The starting design was an 80-residue helical minibinder, modelled against a rhodanese-like domain-containing protein from Mycoplasmatota.

Target sequence: MNEISTYQFFLLYQTKNNIKLIDVRESYEYDQYHIDGSQNIPLQLLLDKHHLFVNSLNHYYLICHNGAKSRIAAIFLANQGISATSIVGGISRWPGRLVKTAKYKSY

Starting design: PAAAASAGRSRAFSRIFRKLLRRILKFLKRLDDEEVEEDPEEDAKDAAEIKEYMAKNPKEVSKLLKKILTPEEIEALKAL

The two are predicted to dock like this:
């Protein structure tokens, strides 16, 4: 199980293509604000049905509010043979822009 | 293959391990005043299995808790 600070991840995310970022917060939290390009998979869902969302061929970065839930996710995925890095400090330390889920512009 | 053998052993271990991680998640949600889905009968069964696992694997559980929780949170969890 690997860790990276929020700031170090921010620098990485700006320069590298095809980073798989999973936000393990609840959907209502994600919808209010999140890092653009991230996929929301609430931690309970990931623990219950990870095989629907992740696989051993990819490396995943995991973020939550302050780092605790993403550590749970990273430890779980490592136990399942899936490569993952937990973002220490979470989204609360994100120095970049955050976006909202668009709810009224799907037409 | 090695991934399949690990998955087989991890399936049995992963069931108890997954239950432990869910209990830790519920604990963290309660500290943050997040909604926790309550199922008292299932929670009681899980708690018994987890307590037995923790008693049989104290070093592994301690190592896990230290990776996830602060010392203050670990003490709060133990007080339950």

All structures and outcomes described here reflect a computational prediction of the interface, and none was measured in the laboratory.

The binder lay with its second and fourth helices against a largely helical face of the target. From helix 2, Phe17, Leu21 and Leu25 covered a patch formed by the target's Leu43, Leu47, Ile72, Ile75 and Phe76 and their polar neighbours. From helix 4, Leu64, Lys67 and Ile68 gathered around target Ile75.

Polar contacts lined the edges. The binder's Ser14 hydrogen-bonded to target Gln80, and its Arg18 to the backbone of target Leu47. Binder residues Arg22, Lys29 and Glu34 formed salt bridges with the target's Asp48, Glu26 and Lys69, respectively. This design served as the first lead.

## Round 1: E34Y

The model suggested that E34Y left affinity for the target far lower than before. Glu34, in the loop after the binder's helix 2, had paired with target Lys69 while lying close to the like charge of target Glu29. With tyrosine there, the binder could not be placed reliably. Any relief from repulsion was probably outweighed by the lost salt bridge or the bulk of the ring. The starting design remained the current lead.

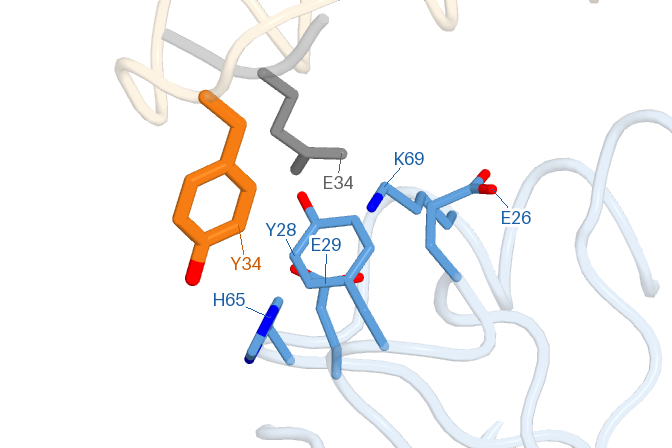
E34Y near target Glu26, Tyr28, Glu29, His65 and Lys69, with the old side chain in gray, the new one in orange and target residues in blue. These views use one predicted model apiece and draw its polar contacts as dashes; the text goes by what most predictions agree on, which may be fewer bonds.

## Round 2: L64V

Given L64V, predicted binding rose. Leu64 on the binder's helix 4 had rested against target Ile75, and the shorter valine kept that contact. Nearby, binder Lys67 gained a contact with target Met1. A smaller hydrophobic side chain may have let helix 4 settle more comfortably on the surface. The variant became the current lead.

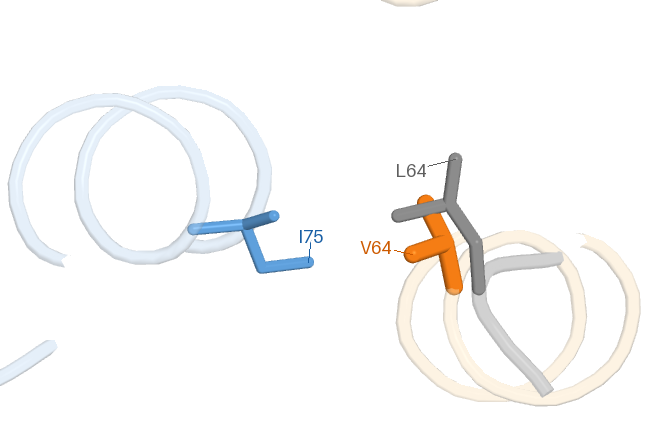
L64V beside target Ile75.

## Round 3: R18T

R18T was tried next, and binding strengthened according to the model. Arg18 on helix 2 had touched target Phe76 and donated a hydrogen bond to the backbone of target Leu47. Threonine kept the Phe76 contact but gave up the hydrogen bond, which binder Arg22, one helical turn along, then took over. The interface thus seemed to keep the same interactions with one fewer long, flexible side chain to immobilize. R18T was carried forward with L64V.

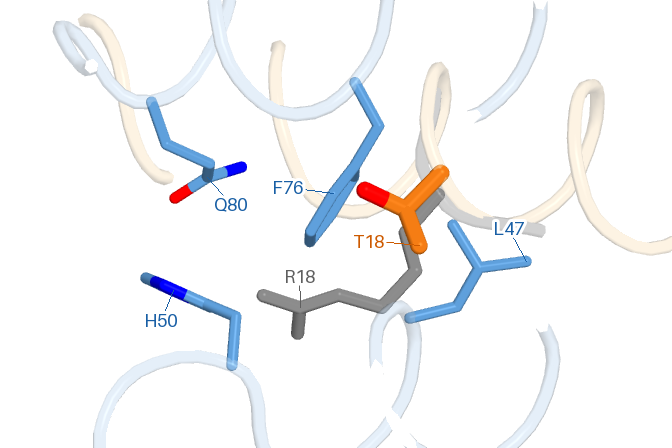
R18T among target Leu47, His50, Phe76 and Gln80.

## Round 4: L25I

The change L25I made the binder's predicted hold much looser. Leu25 on helix 2 had fitted against the target's Leu43, Gln44 and Lys69, whereas the isoleucine variant found no dependable binding position. The two residues are equally large and similarly hydrophobic, but isoleucine branches next to the backbone, so the site probably depended on the shape of leucine. The mutation was discarded.

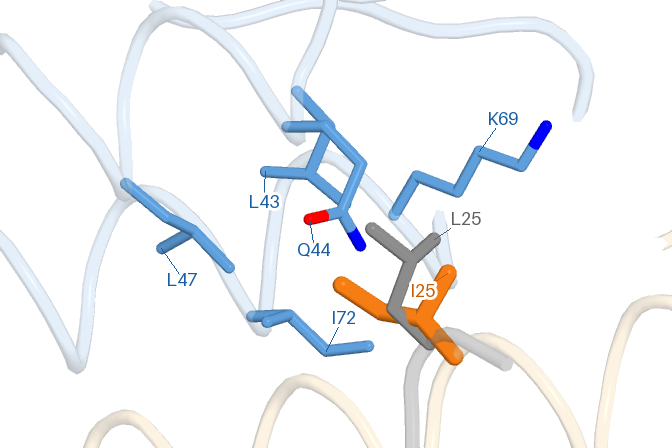
L25I with target Leu43, Gln44, Leu47, Lys69 and Ile72.

## Round 5: T18K

The T18K variant brought a predicted loss of affinity. Where Thr18 had touched only target Phe76, lysine also lay against target Leu47 and hydrogen-bonded to its backbone. However, binder Arg22 lost its own bond to that backbone, and binder Leu21 lost contact with target Ile75. As with the original arginine, a long cationic residue here appeared to compete with Arg22, gaining contacts at its neighbours' expense. The current lead kept Thr18.

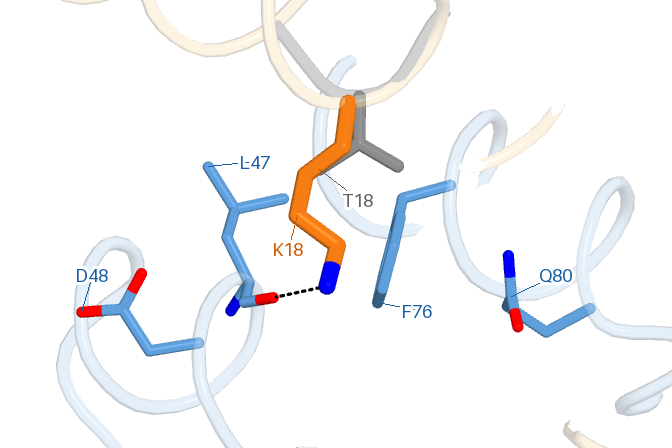
T18K near target Leu47, Asp48, Phe76 and Gln80.

## Round 6: F17T, L21V and E34Q

The model indicated that F17T, L21V and E34Q together left affinity far below that of the current lead. Binder Phe17 had covered target Ile75 and Asn79, Leu21 had met target Ile72, Ile75 and Phe76, and Glu34 had paired with target Lys69. The variant had no convincing placement. Shrinking two central side chains and neutralizing a salt-bridge partner could each have contributed, and their effects could not be separated. None was kept.

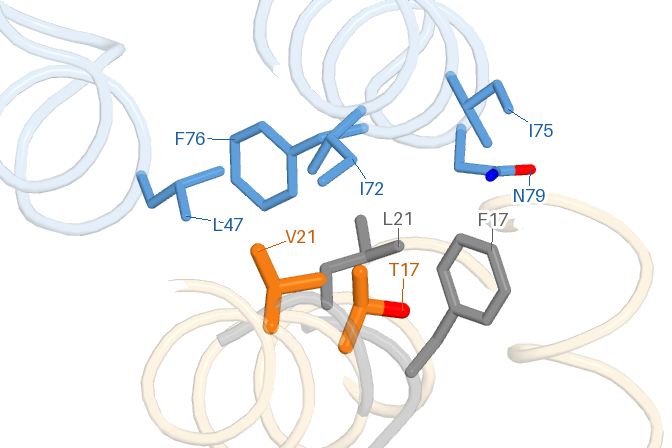
L21V and F17T facing target Leu47, Ile72, Ile75, Phe76 and Asn79.

## Round 7: L21N

With L21N, predicted binding dropped sharply. Binder Leu21 had occupied the middle of the hydrophobic patch, against target Ile72, Ile75 and Phe76, and with asparagine the model lost confidence in how the chains met. An amide buried among such residues would give up its water without finding hydrogen-bond partners, a likely reason for the decline. Leu21 stayed.

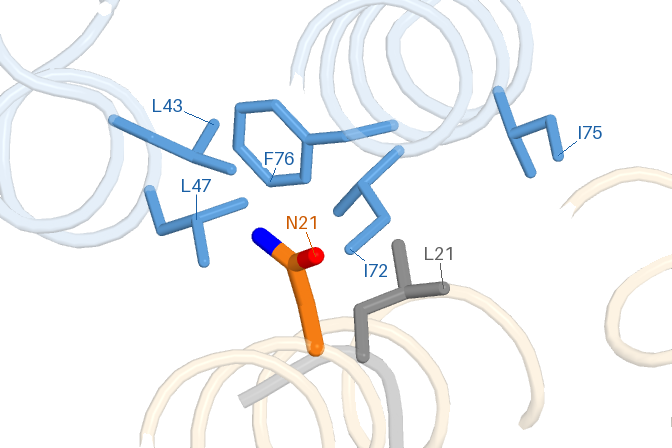
L21N, with the variant laid onto the earlier design's pose, among target Leu43, Leu47, Ile72, Ile75 and Phe76.

## Round 8: F17M, T18I and E34K

When F17M, T18I and E34K were tried together, modelled binding fell steeply. The binder's Phe17 had lain on target Ile75 and Asn79, Thr18 on target Phe76, and Glu34 opposite target Lys69. No reliable complex emerged for the variant. Lysine at position 34 would have replaced attraction to Lys69 with repulsion, but the loss of the aromatic ring or the added bulk at position 18 may also have mattered. The current lead was unchanged.

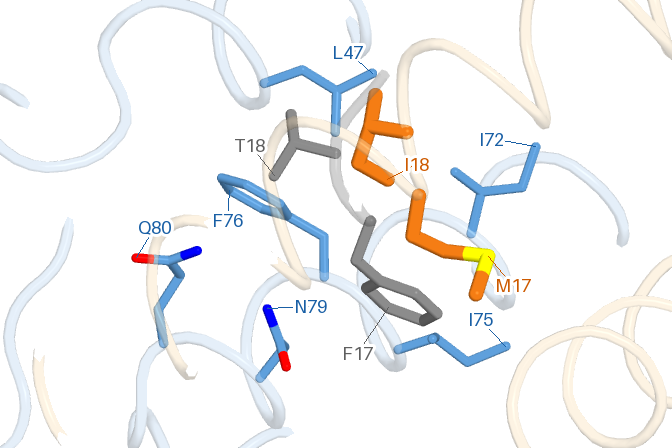
T18I and F17M, with the variant superimposed on the earlier design's pose, near target Leu47, Ile72, Ile75, Phe76, Asn79 and Gln80.

## Round 9: L25D

The effect of L25D was a far weaker predicted grip on the target. Aspartate still touched target Leu43 but lost the leucine's contacts with target Gln44 and Lys69, and it formed no salt bridge with that lysine. Instead, binder Lys29 came up against the like-charged Lys69. Binder Leu21 also lost target Ile75, and binder Arg22 lost its bond to the target's Leu47 backbone. A short, charged residue seemed unable to fill the leucine's place, unsettling contacts along helix 2. The mutation was dropped.

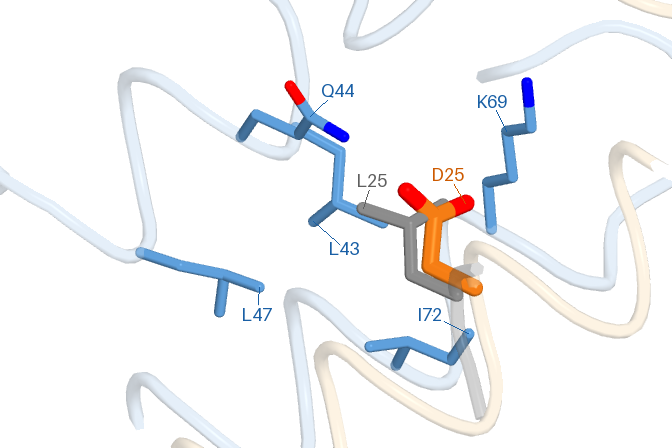
L25D beside target Leu43, Gln44, Leu47, Lys69 and Ile72.

## Round 10: A4G, S14K and Y53F

The variant carrying A4G, S14K and Y53F showed a predicted gain in affinity. Binder positions 4 and 53, on helices 1 and 3, made no lasting contact with the target before or after. On helix 2, Ser14 had hydrogen-bonded to target Asn79 and Gln80, which lysine merely grazed. The contacts did not explain the gain, and no single mutation could be credited. All three passed into the current lead.

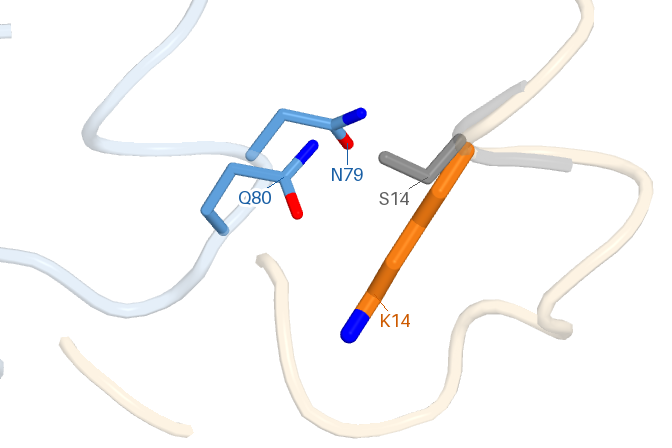
S14K next to target Asn79 and Gln80.

## Round 11: E42K

The model suggested that E42K left affinity about where it was. Neither glutamate nor lysine at this position on the binder's helix 3 engaged the target, so even a charge reversal presumably had little to act on. The mutation was not adopted.

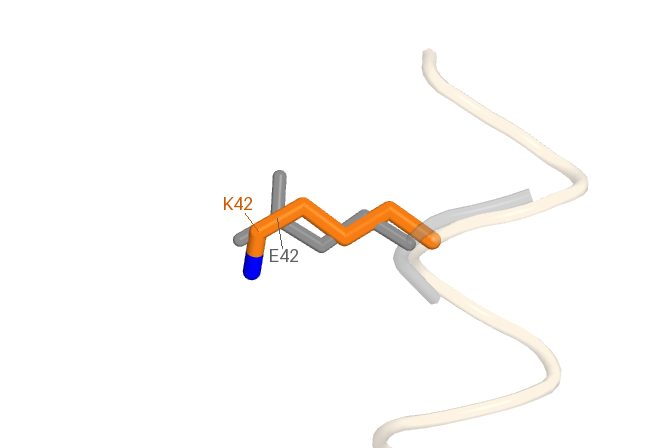
E42K, with no target residue close enough to be drawn.

## Round 12: L20M

Given L20M, predicted binding stayed roughly level. Although binder Leu20 lay next to Leu21 in sequence, it made no sustained target contact, and neither did methionine. Adjacent helical residues point about 100 degrees apart, which probably kept this conservative exchange out of the interface. The current lead retained Leu20.

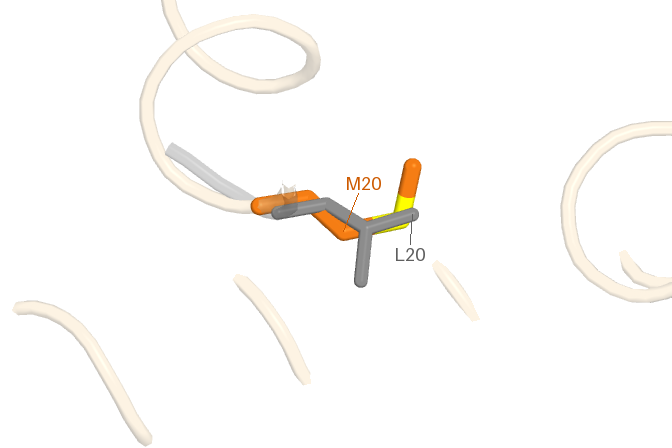
L20M, with no target residue near enough to appear.

## Round 13: F13M, L25Q and I68L

F13M, L25Q and I68L were tried as a set, and binding weakened greatly in the model. Binder Phe13 had only brushed target Asn79, and methionine made no steady contact. Glutamine at position 25 kept target Leu43 and touched Gln44, but lost Lys69. On helix 4, leucine kept the contacts of Ile68 with target Ile72 and Ile75 and added Arg71. Meanwhile, binder Val64 parted from target Ile75, and binder Lys67 from target Met1.

The earlier results at position 25 made L25Q a plausible cause, but helix 4 was also disturbed and no mutation was isolated. The set was discarded.

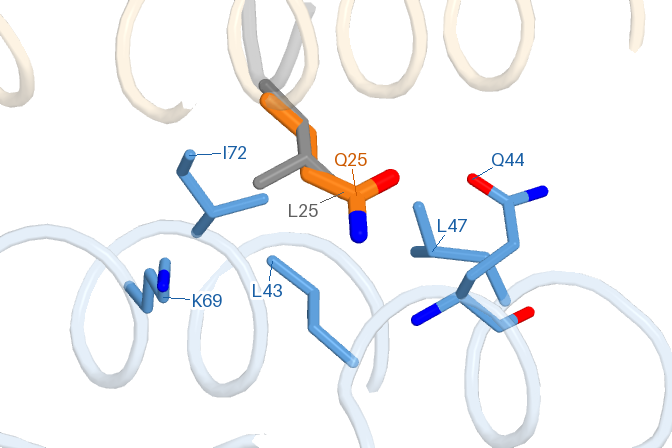
L25Q among target Leu43, Gln44, Leu47, Lys69 and Ile72.

## Round 14: D33G

The change D33G made the predicted hold neither appreciably tighter nor looser. Asp33 shared a binder loop with Glu34 but had no regular partner on the target, and glycine had none either. The loop apparently tolerated the lost charge and added flexibility at this position. The current lead stood.

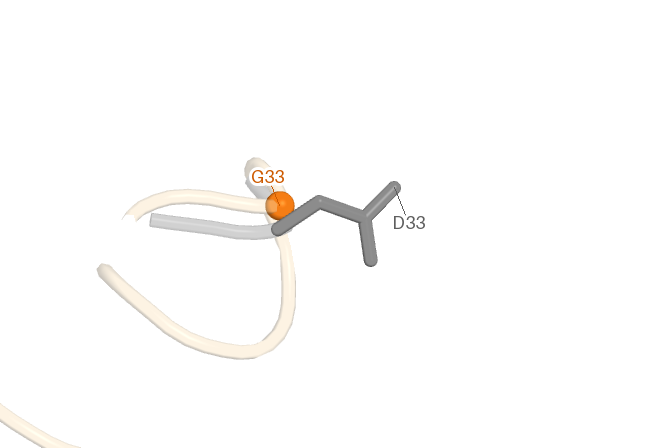
D33G, with no target residue within drawing range.

## Round 15: L21Y

The L21Y variant gave a large predicted loss of affinity. Binder Leu21 had nestled against target Ile72, Ile75 and Phe76, but the tyrosine variant could not be positioned with confidence. Its rigid ring and polar hydroxyl were probably too much for the space. Together with the asparagine result, this pointed to a site selective for both size and nonpolar character. The mutation was not kept.

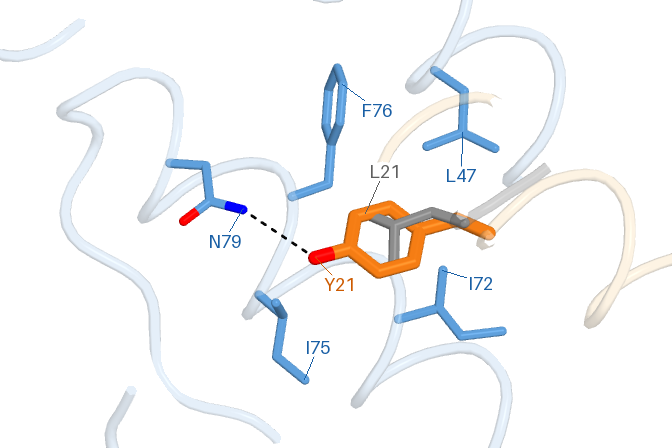
L21Y facing target Leu47, Ile72, Ile75, Phe76 and Asn79.

## Round 16: L21N

The model indicated that L21N, now made in the lead from round 10, again left affinity far lower. The binder leucine's packing against target Ile72, Ile75 and Phe76 once more gave way to an uncertain complex. The mutations acquired since round 7 evidently did not compensate for a polar residue at the centre. The current lead kept its leucine.

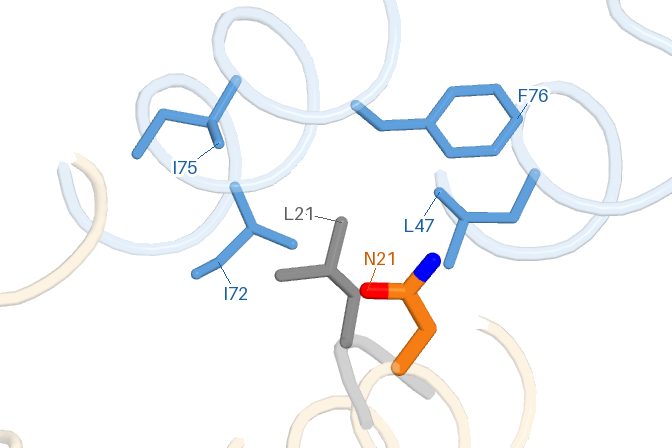
L21N near target Leu47, Ile72, Ile75 and Phe76.

## Round 17: I68F

With I68F, predicted binding dropped a long way. Like isoleucine, phenylalanine at this helix 4 position touched target Ile72 and Ile75, and it also reached target Arg71. Binder Val64, however, lost its contact with target Ile75. The same exchange had appeared in the variant containing I68L, suggesting that a side chain extending toward Arg71 disturbed the seating of helix 4. Ile68 was retained.

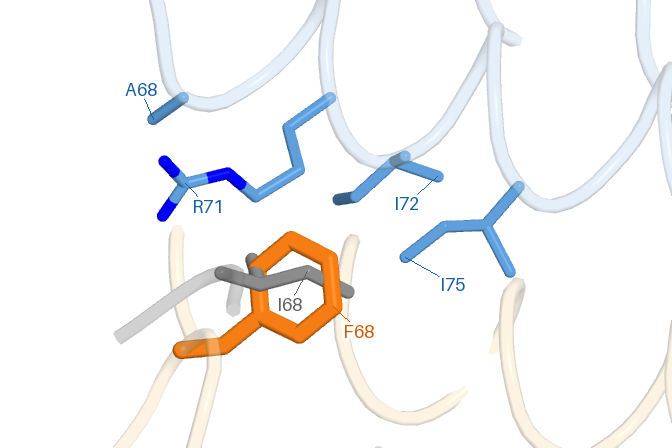
I68F beside target Ala68, Arg71, Ile72 and Ile75.

## The final design

The best design overall was the lead from round 10, carrying A4G, S14K, R18T, Y53F and L64V. It was predicted to bind far better than the starting design, with a confidently modelled interface.

Final design: PAAGASAGRSRAFKRIFTKLLRRILKFLKRLDDEEVEEDPEEDAKDAAEIKEFMAKNPKEVSKVLKKILTPEEIEALKAL

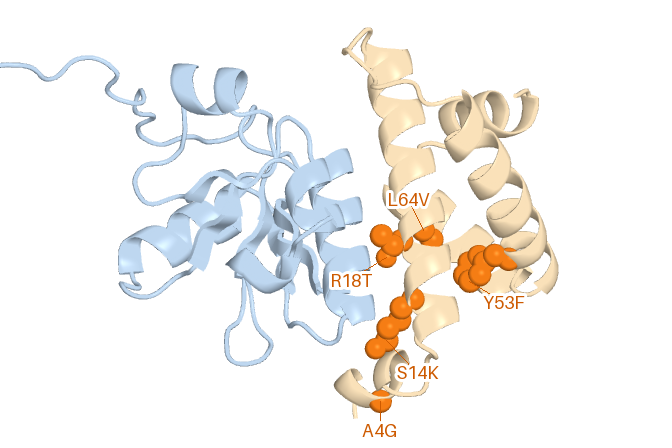
The final complex, with the target in pale blue, the binder in pale orange and the side chains that differ from the start as orange spheres.

## What the predictions favored

The predictions favored a closely fitted hydrophobic centre. On the binder, this meant leucine at position 21 against target Ile72, Ile75 and Phe76, and leucine at 25 against target Leu43 and Lys69. Binder Phe17 covered target Ile75 and Asn79, though it was never changed alone, and Ile24 added contact with target Ile72. Compact, branched residues suited the flanks, with binder Thr18 against target Phe76, Val64 against Ile75, and Ile68 against Ile72 and Ile75.

At the rim, the favored design paired binder Arg22 with target Asp48 and the Leu47 backbone, Lys29 with target Glu26, and Glu34 with target Lys69. Of these, only Glu34 was varied, and every variant lacking it fared much worse. Binder Ser6 and Lys67 added hydrogen bonds to target Ala78 and Arg71, while binder positions 20, 33 and 42 tolerated the mutations tried.

The predictions argued against polar or oversized residues at binder position 21, a shorter or differently branched residue at 25, long cationic side chains at 18, and an aromatic ring at 34 or 68. Against this target, a side chain that preserved its neighbours' contacts was generally favored over one that made more of its own.